The target is an RNase H family protein from Roseburia faecis: MDVNIYTITSAKSPKSHVAMVIYTLETQTSKGPADVTREEQVEATANEAALLAVIKALEHIKAPCTLHIYTESRFVASGIGWMDGWKENGWKTVKGREVKHKDLWQQLDGLLQEHEVHIHCQEEHSFRKWMQTEVERKRGKRYV

The starting binder is a nanobody (VHH): EVQLVESGGGLVQAGGSLRLSCVASGITSFGFLSAWYRQPPGNERDWVATILADLTNYADSVKGRFTVSRDNAKNTLYLQMNSLEPEDTATYYCWDNFLQIWGQGTLVTVSS

Both chains are numbered sequentially, without an antibody numbering scheme. The site on the target spans strand residues such as Leu25, Val36 and Arg38, the helix residue His60, and loops carrying Met1, Thr29 to Lys31, and Ile61 to Cys65. All structures here are predictions, and every verdict on binding is computed from their interfaces rather than measured.

Each variant makes replacements in the template, the best binder so far, which at first is the starting nanobody.

## Variant 1: p.Asp54Tyr

Binder Asp54, in CDR2, rests against target His60 and hydrogen-bonds to it. The predicted binding call for p.Asp54Tyr is a loss. No reliable complex emerges, perhaps because a large neutral ring is a poor substitute for a short carboxylate.

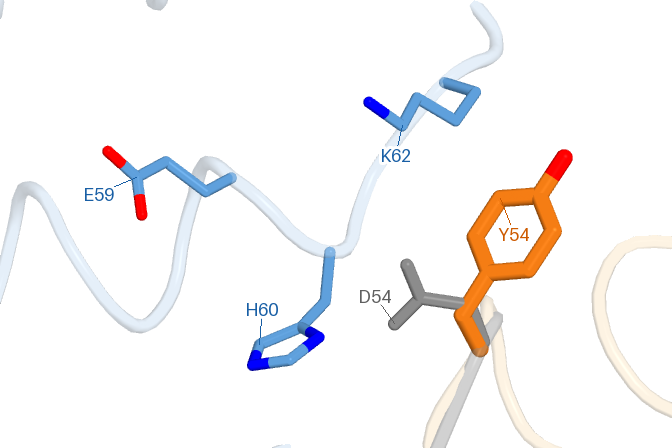
The p.Asp54Tyr replacement, with the old side chain gray, the new one orange, and target Glu59, His60 and Lys62 blue. Each close-up shows one of several predicted models, with close polar atoms joined by dashes; some don't hold up in repeat predictions, and the text doesn't count them.

## Variant 2: p.Asp54Gly, p.Leu55Phe, p.Asn97Ile

Along with Asp54, this changes binder Leu55, which lies against target Leu25, Val36, Arg38 and His60, and CDR3's Asn97, which touches target Thr29. If the binder takes on all three, its engagement will likely be impaired. Its placement becomes uncertain, and no single replacement can be blamed.

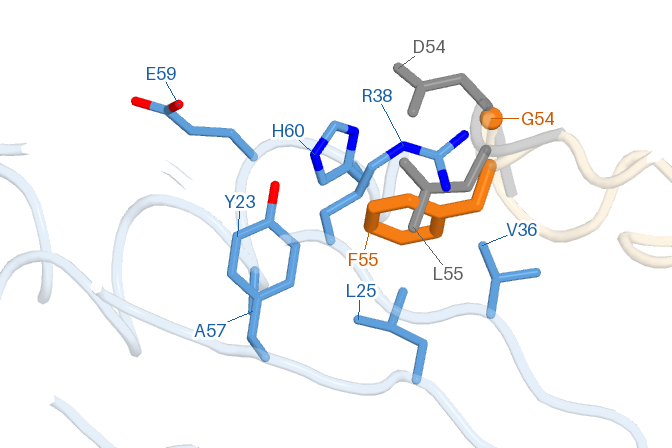
Replacements p.Leu55Phe and p.Asp54Gly, overlaid on the template's pose near target Leu25, Val36, Arg38 and His60.

## Variant 3: p.Asp54Leu

Leucine replaces the aspartate that bonds to target His60. I'd expect p.Asp54Leu to be a loser for binding. The complex is too uncertain to read, but leucine's side chain cannot hydrogen-bond, which may be the cost.

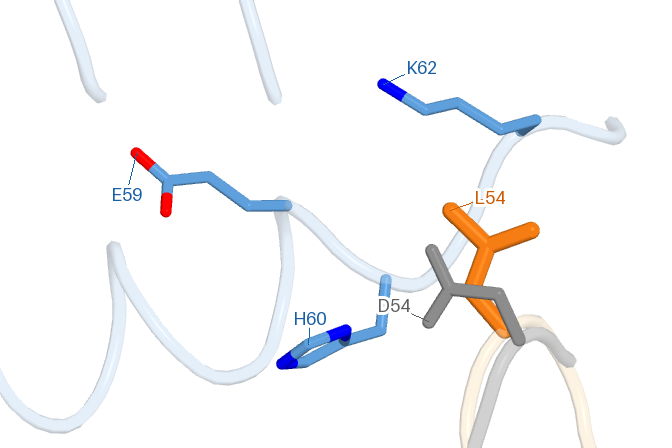
The p.Asp54Leu replacement beside target Glu59, His60 and Lys62.

## Variant 4: p.Asp54His

The same partner of target His60 becomes a histidine itself. The predicted binding outlook for p.Asp54His is negative. No dependable arrangement appears, suggesting that polarity alone cannot stand in for aspartate's size or charge.

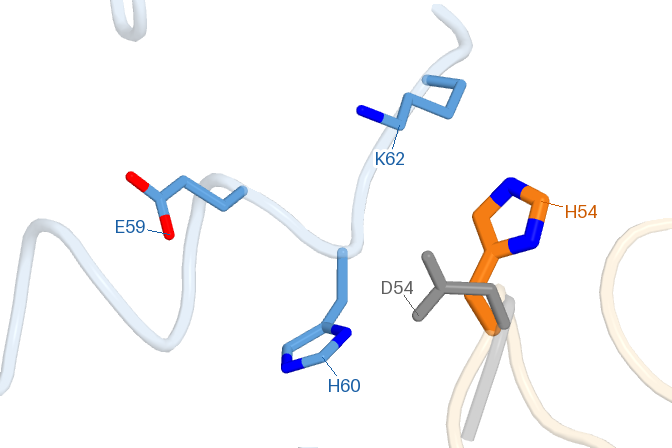
The p.Asp54His replacement beside target Glu59, His60 and Lys62.

## Variant 5: p.Phe32Tyr, p.Leu52Arg, p.Leu55Trp

CDR1's Phe32 touches target Met1, Val3 and Ile61. CDR2's Leu52 covers target Leu25 and Ala34 to Val36, a patch partly shared with binder Leu55. The computed binding call for this trio is a loss. The binder finds no clear position. Charge and bulk may suit that largely nonpolar patch poorly, though the effects are entangled.

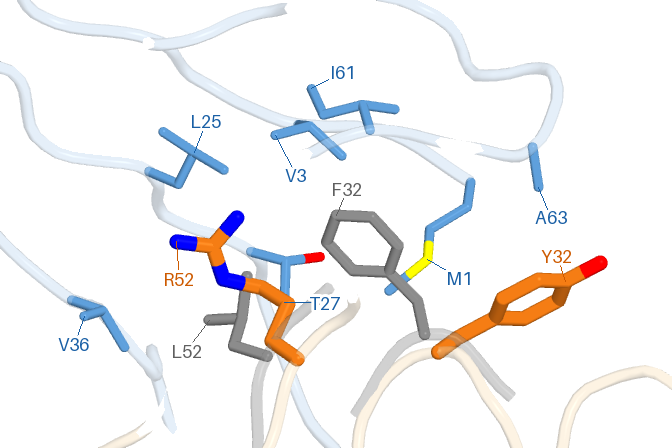
Replacements p.Phe32Tyr and p.Leu52Arg, overlaid on the template's pose near target Met1, Leu25, Val36 and Ile61.

## Variant 6: p.Leu52Ile, p.Asp54Glu, p.Leu55Lys

Both binder leucines over target Leu25 and Val36 change, as does the aspartate at target His60. With these replacements, engagement is expected to suffer. The docking is unreliable. Lysine is the most drastic change chemically, but the conservative swaps could matter too.

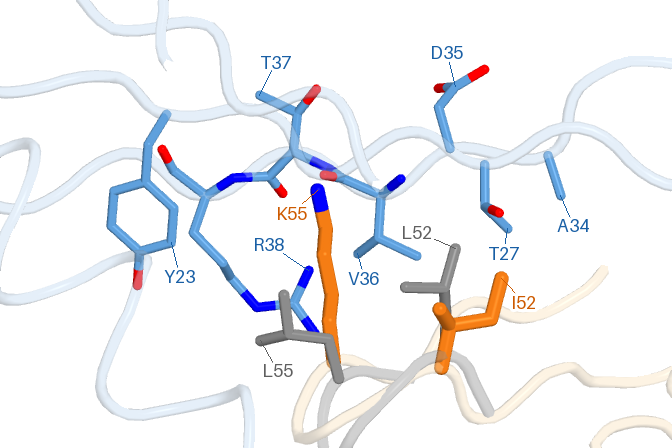
Replacements p.Leu52Ile and p.Leu55Lys, overlaid on the template's pose near target Tyr23, Ala34, Val36 and Arg38.

## Variant 7: p.Asp54Phe

A nonpolar ring replaces the binder carboxylate facing target His60. I'd call p.Asp54Phe a predicted loser for binding. Again no convincing complex forms, consistent with a preference for a small acidic residue here.

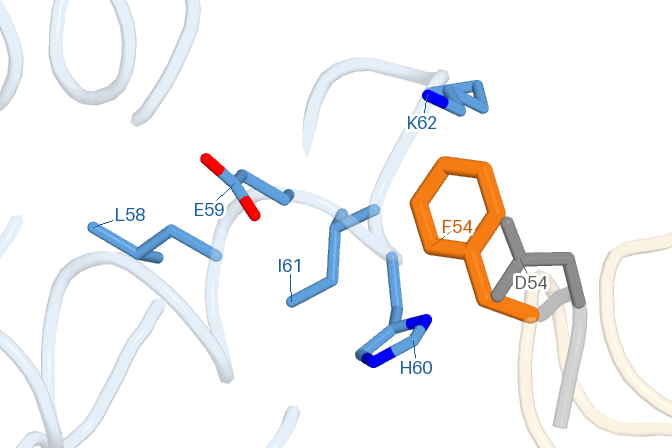
The p.Asp54Phe replacement, overlaid on the template's pose near target Leu58 to Lys62.

## Variant 8: p.Phe32Leu, p.Ala53Asn, p.Gln100Asp

Binder Phe32 meets target Met1, Val3 and Ile61, CDR2's Ala53 touches target His60, and CDR3's Gln100 hydrogen-bonds to target Ser30. The modelled binding outlook is strongly positive, and this becomes the template.

Leu32 keeps only target Met1, Asn53 hydrogen-bonds to target His60 and reaches Lys62, and Asp100 retains the bond to target Ser30. Binder Asp54 stops leaning on target His60 but still bonds to it, and gains a salt bridge and a backbone hydrogen bond with target Arg38, while binder Thr56 loses its own bond to that arginine. The richer polar network may explain the gain, but credit cannot be divided among the replacements.

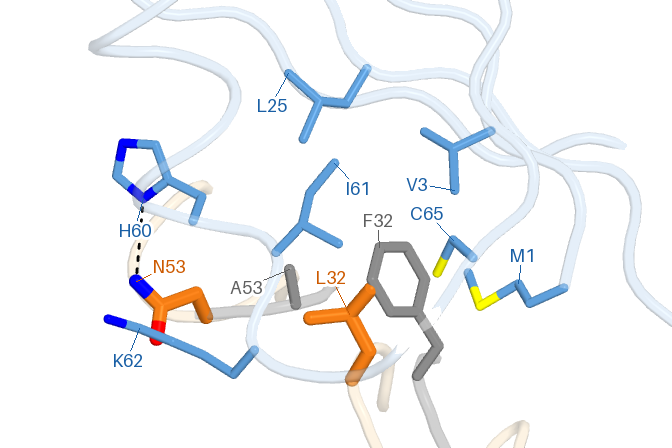
Replacements p.Phe32Leu and p.Ala53Asn with target Met1, Val3, His60, Ile61 and Lys62.

## Variant 9: p.Asn97Gln

Binder Asn97, against target Thr29, grows by one methylene. The predicted binding call for p.Asn97Gln is a loss. Gln97 keeps that contact, reaches target Met1 and hydrogen-bonds to the backbone of target Gln28, so the contacts don't explain the decline.

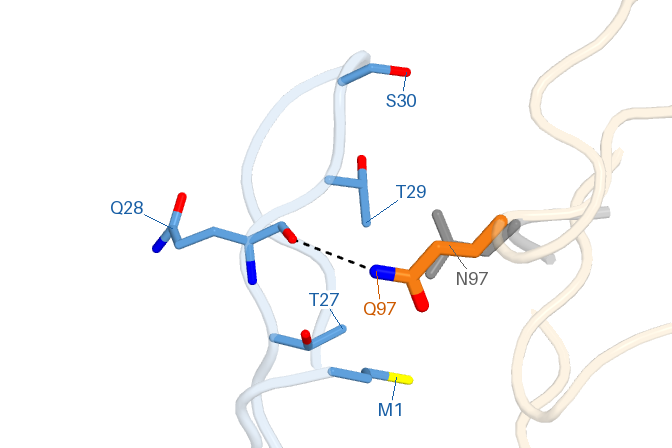
The p.Asn97Gln replacement with target Met1, Gln28 and Thr29.

## Variant 10: p.Leu52Arg

In this template, Leu52 sits on target Leu25 and Val36. If the binder takes on p.Leu52Arg, its predicted engagement is severely impaired. No trustworthy fit remains, probably because a long charged side chain is costly to bury against hydrophobic residues.

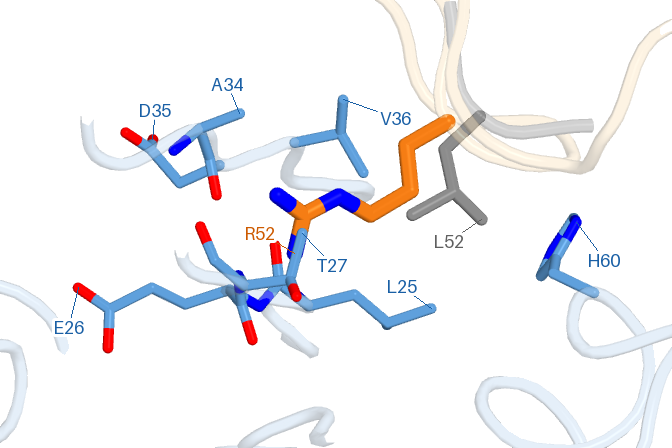
The p.Leu52Arg replacement, overlaid on the template's pose near target Leu25, Thr27 and Val36.

## Variant 11: p.Asn53Glu

Binder Asn53 hydrogen-bonds to target His60 and touches Lys62. I'd expect p.Asn53Glu to lose ground in binding. Glu53 bonds to the backbone of target Lys62 instead. Despite some added packing, binder Asp54 loses its polar links to target Arg38, and binder Tyr37 leaves target Lys31. A second acid beside Asp54 may unsettle the loop.

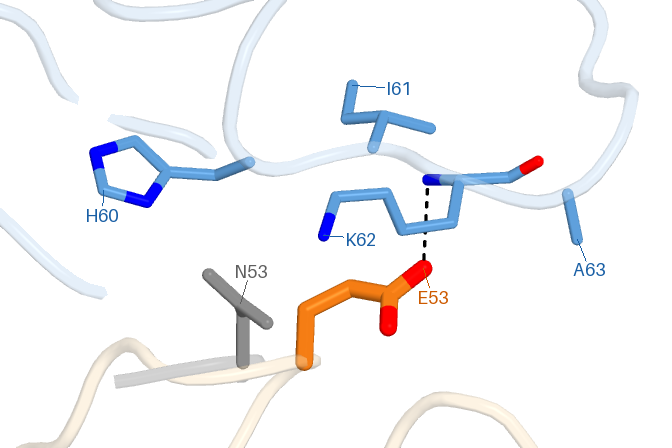
The p.Asn53Glu replacement with target His60 to Ala63.

## Variant 12: p.Thr56Glu

CDR2's Thr56 only grazes target Val36. The predicted binding outlook for p.Thr56Glu is roughly neutral, so the template stays. Glu56 brushes target Val36 and Thr37, while binder Asn53 loses its bond to target His60. Position 56 seems peripheral enough to tolerate the change.

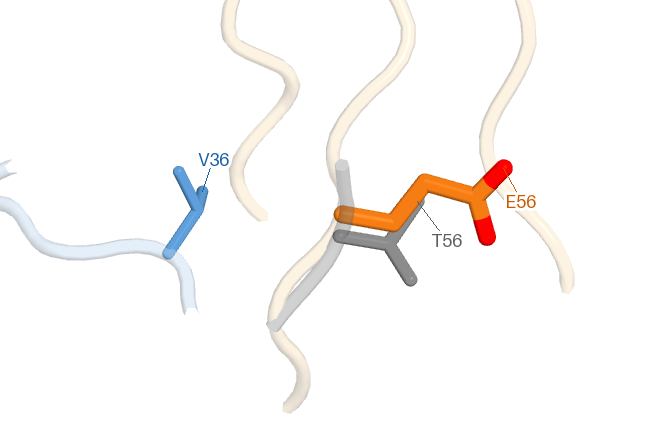
The p.Thr56Glu replacement beside target Val36.

## Variant 13: p.Leu33Ser

CDR1's Leu33 rests on target Ala34. The computed binding call for p.Leu33Ser is a large loss. The binder can no longer be placed with confidence. Leucine may seal the interface or support its own loop in a way that small, polar serine cannot.

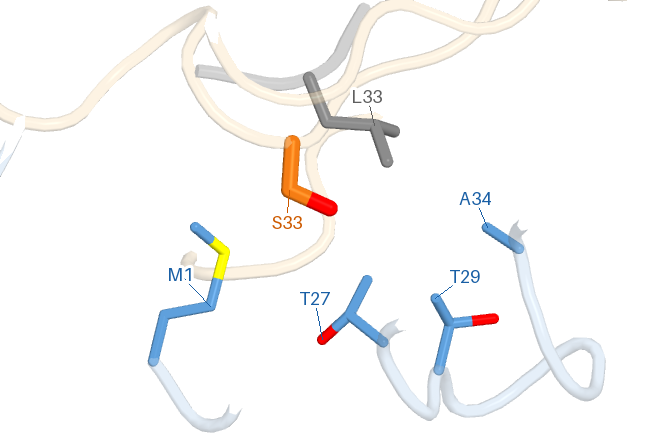
The p.Leu33Ser replacement with target Met1, Thr27, Thr29 and Ala34.

## Variant 14: p.Leu32Trp, p.Asp54Trp, p.Trp95Asp

Binder Leu32 touches target Met1, binder Asp54 links target Arg38 and His60, and CDR3's Trp95 lies against target Thr29 and Lys31. With all three replaced, engagement is expected to fall sharply. The complex is unresolved. Added bulk, lost polar bonds and lost aromatic packing could each contribute.

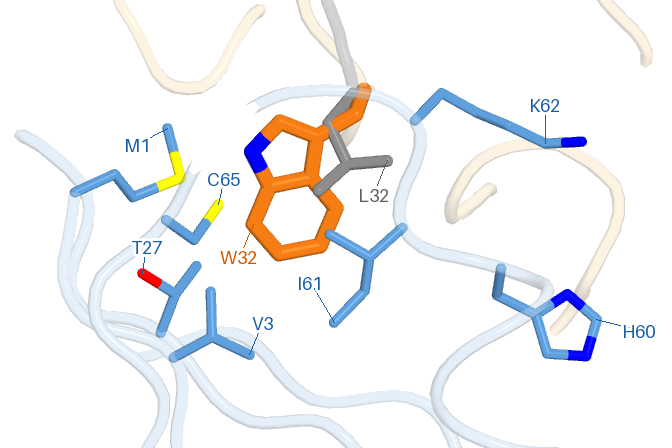
The p.Leu32Trp replacement with target Met1, Val3, Ile61 and Cys65.

## Variant 15: p.Leu32Asn, p.Asp54Thr, p.Leu55Phe

These binder positions face, respectively, target Met1, the Arg38 and His60 pair, and the patch around Tyr23, Leu25 and Val36. I'd call the set a heavy loser for predicted binding. No credible docking results. Other changes involving positions 54 and 55 also fare poorly, but the cause here isn't isolated.

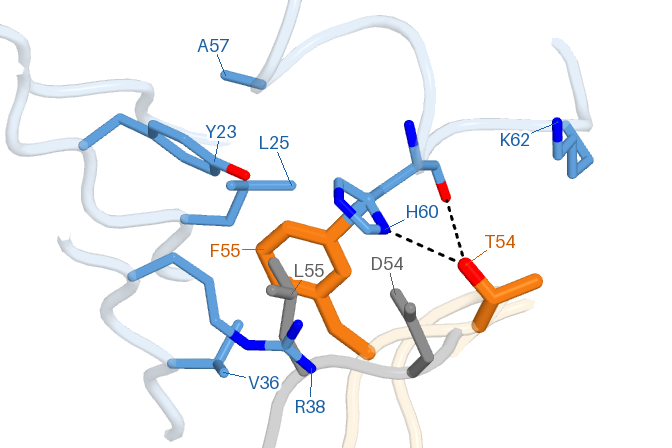
Replacements p.Leu55Phe and p.Asp54Thr with target Tyr23, Leu25, Val36, Arg38 and His60.

## Variant 16: p.Leu32Gln

Binder Leu32, touching only target Met1, gives way to an amide. The modelled binding outlook for p.Leu32Gln is positive, and it joins the template.

Gln32 keeps that contact, adds target Ala63, and hydrogen-bonds to the backbone of target Lys62 and Ala63. Binder Asn53 trades its earlier contacts with target His60 for a bond to that residue's backbone. Binder Asp54 settles against the histidine again and loses its salt bridge to target Arg38. Satisfying the target loop's backbone plausibly outweighs that loss.

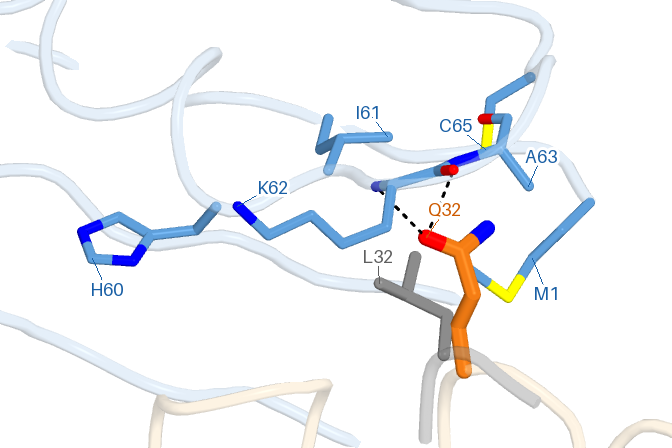
The p.Leu32Gln replacement with target Met1, Lys62 and Ala63.

## Variant 17: p.Phe98Lys

CDR3's Phe98 has no lasting contact with the target. The predicted binding call for p.Phe98Lys is a gain, and it is carried forward. Lys98 makes no consistent contact either, but binder Asp100 gains a salt bridge with target Lys31. The effect seems indirect, perhaps through the shape of CDR3.

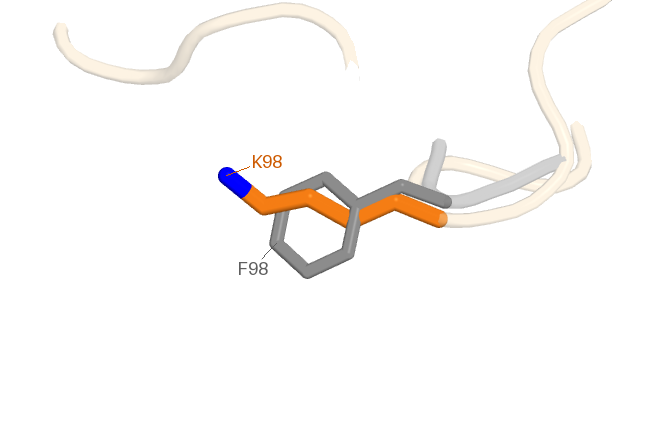
The p.Phe98Lys replacement, with no target residue near enough to draw.

## Variant 18: p.Leu55Tyr

Binder Leu55 nestles among target Leu25, Val36, Arg38 and His60. If the binder takes on p.Leu55Tyr, its engagement is predicted to be greatly impaired. No well-defined complex remains, suggesting that this space suits leucine's shape better than a large ring with a hydroxyl.

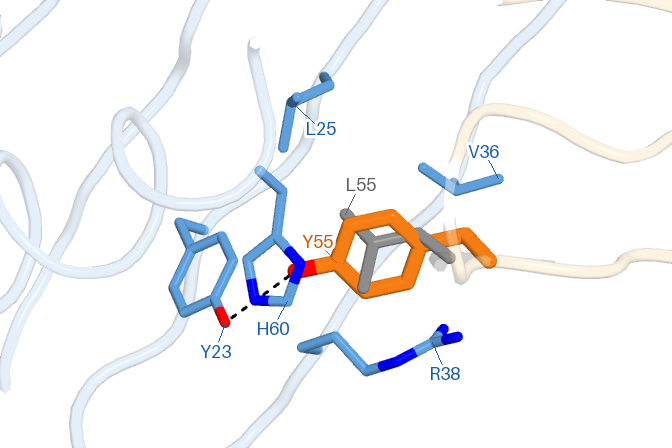
The p.Leu55Tyr replacement, overlaid on the template's pose near target Tyr23, Leu25, Val36, Arg38 and His60.

## What this target wants

The best design overall is variant 17: EVQLVESGGGLVQAGGSLRLSCVASGITSFGQLSAWYRQPPGNERDWVATILNDLTNYADSVKGRFTVSRDNAKNTLYLQMNSLEPEDTATYYCWDNKLDIWGQGTLVTVSS

It differs from the start by p.Phe32Gln, p.Ala53Asn, p.Phe98Lys and p.Gln100Asp. Its interface is modelled confidently, and its predicted binding is far better.

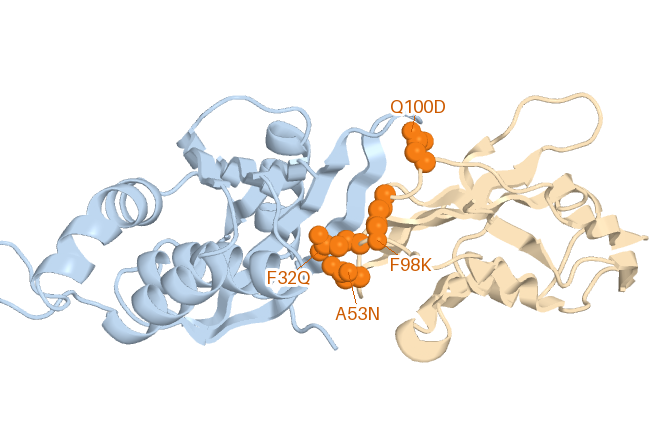
The final complex, with the target pale blue, the binder pale orange, and side chains that differ from the start as orange spheres.

The predictions favor a compact hydrophobic core, with binder Leu52 and Leu55 on target Leu25 and Val36, and binder Leu33 on target Ala34. Beside it they favor well-placed polar groups: binder Asp54 bonding to target His60, and the amides Asn53 and Gln32 engaging the target backbone at His60, Lys62 and Ala63. Binder Asn57, never varied, bonds to the backbone of target Asp35.

At the target's Thr29 to Lys31 loop, the favored binder offers the aromatics Tyr37, Trp95 and Trp102, a short amide at 97 and an acid at 100. Lysine is preferred to phenylalanine at 98, while position 56 tolerates glutamate.

In the binder, the predictions argue against arginine at 52, tyrosine at 55, serine at 33, glutamate at 53, glutamine at 97, and aromatic or hydrophobic substitutes for Asp54.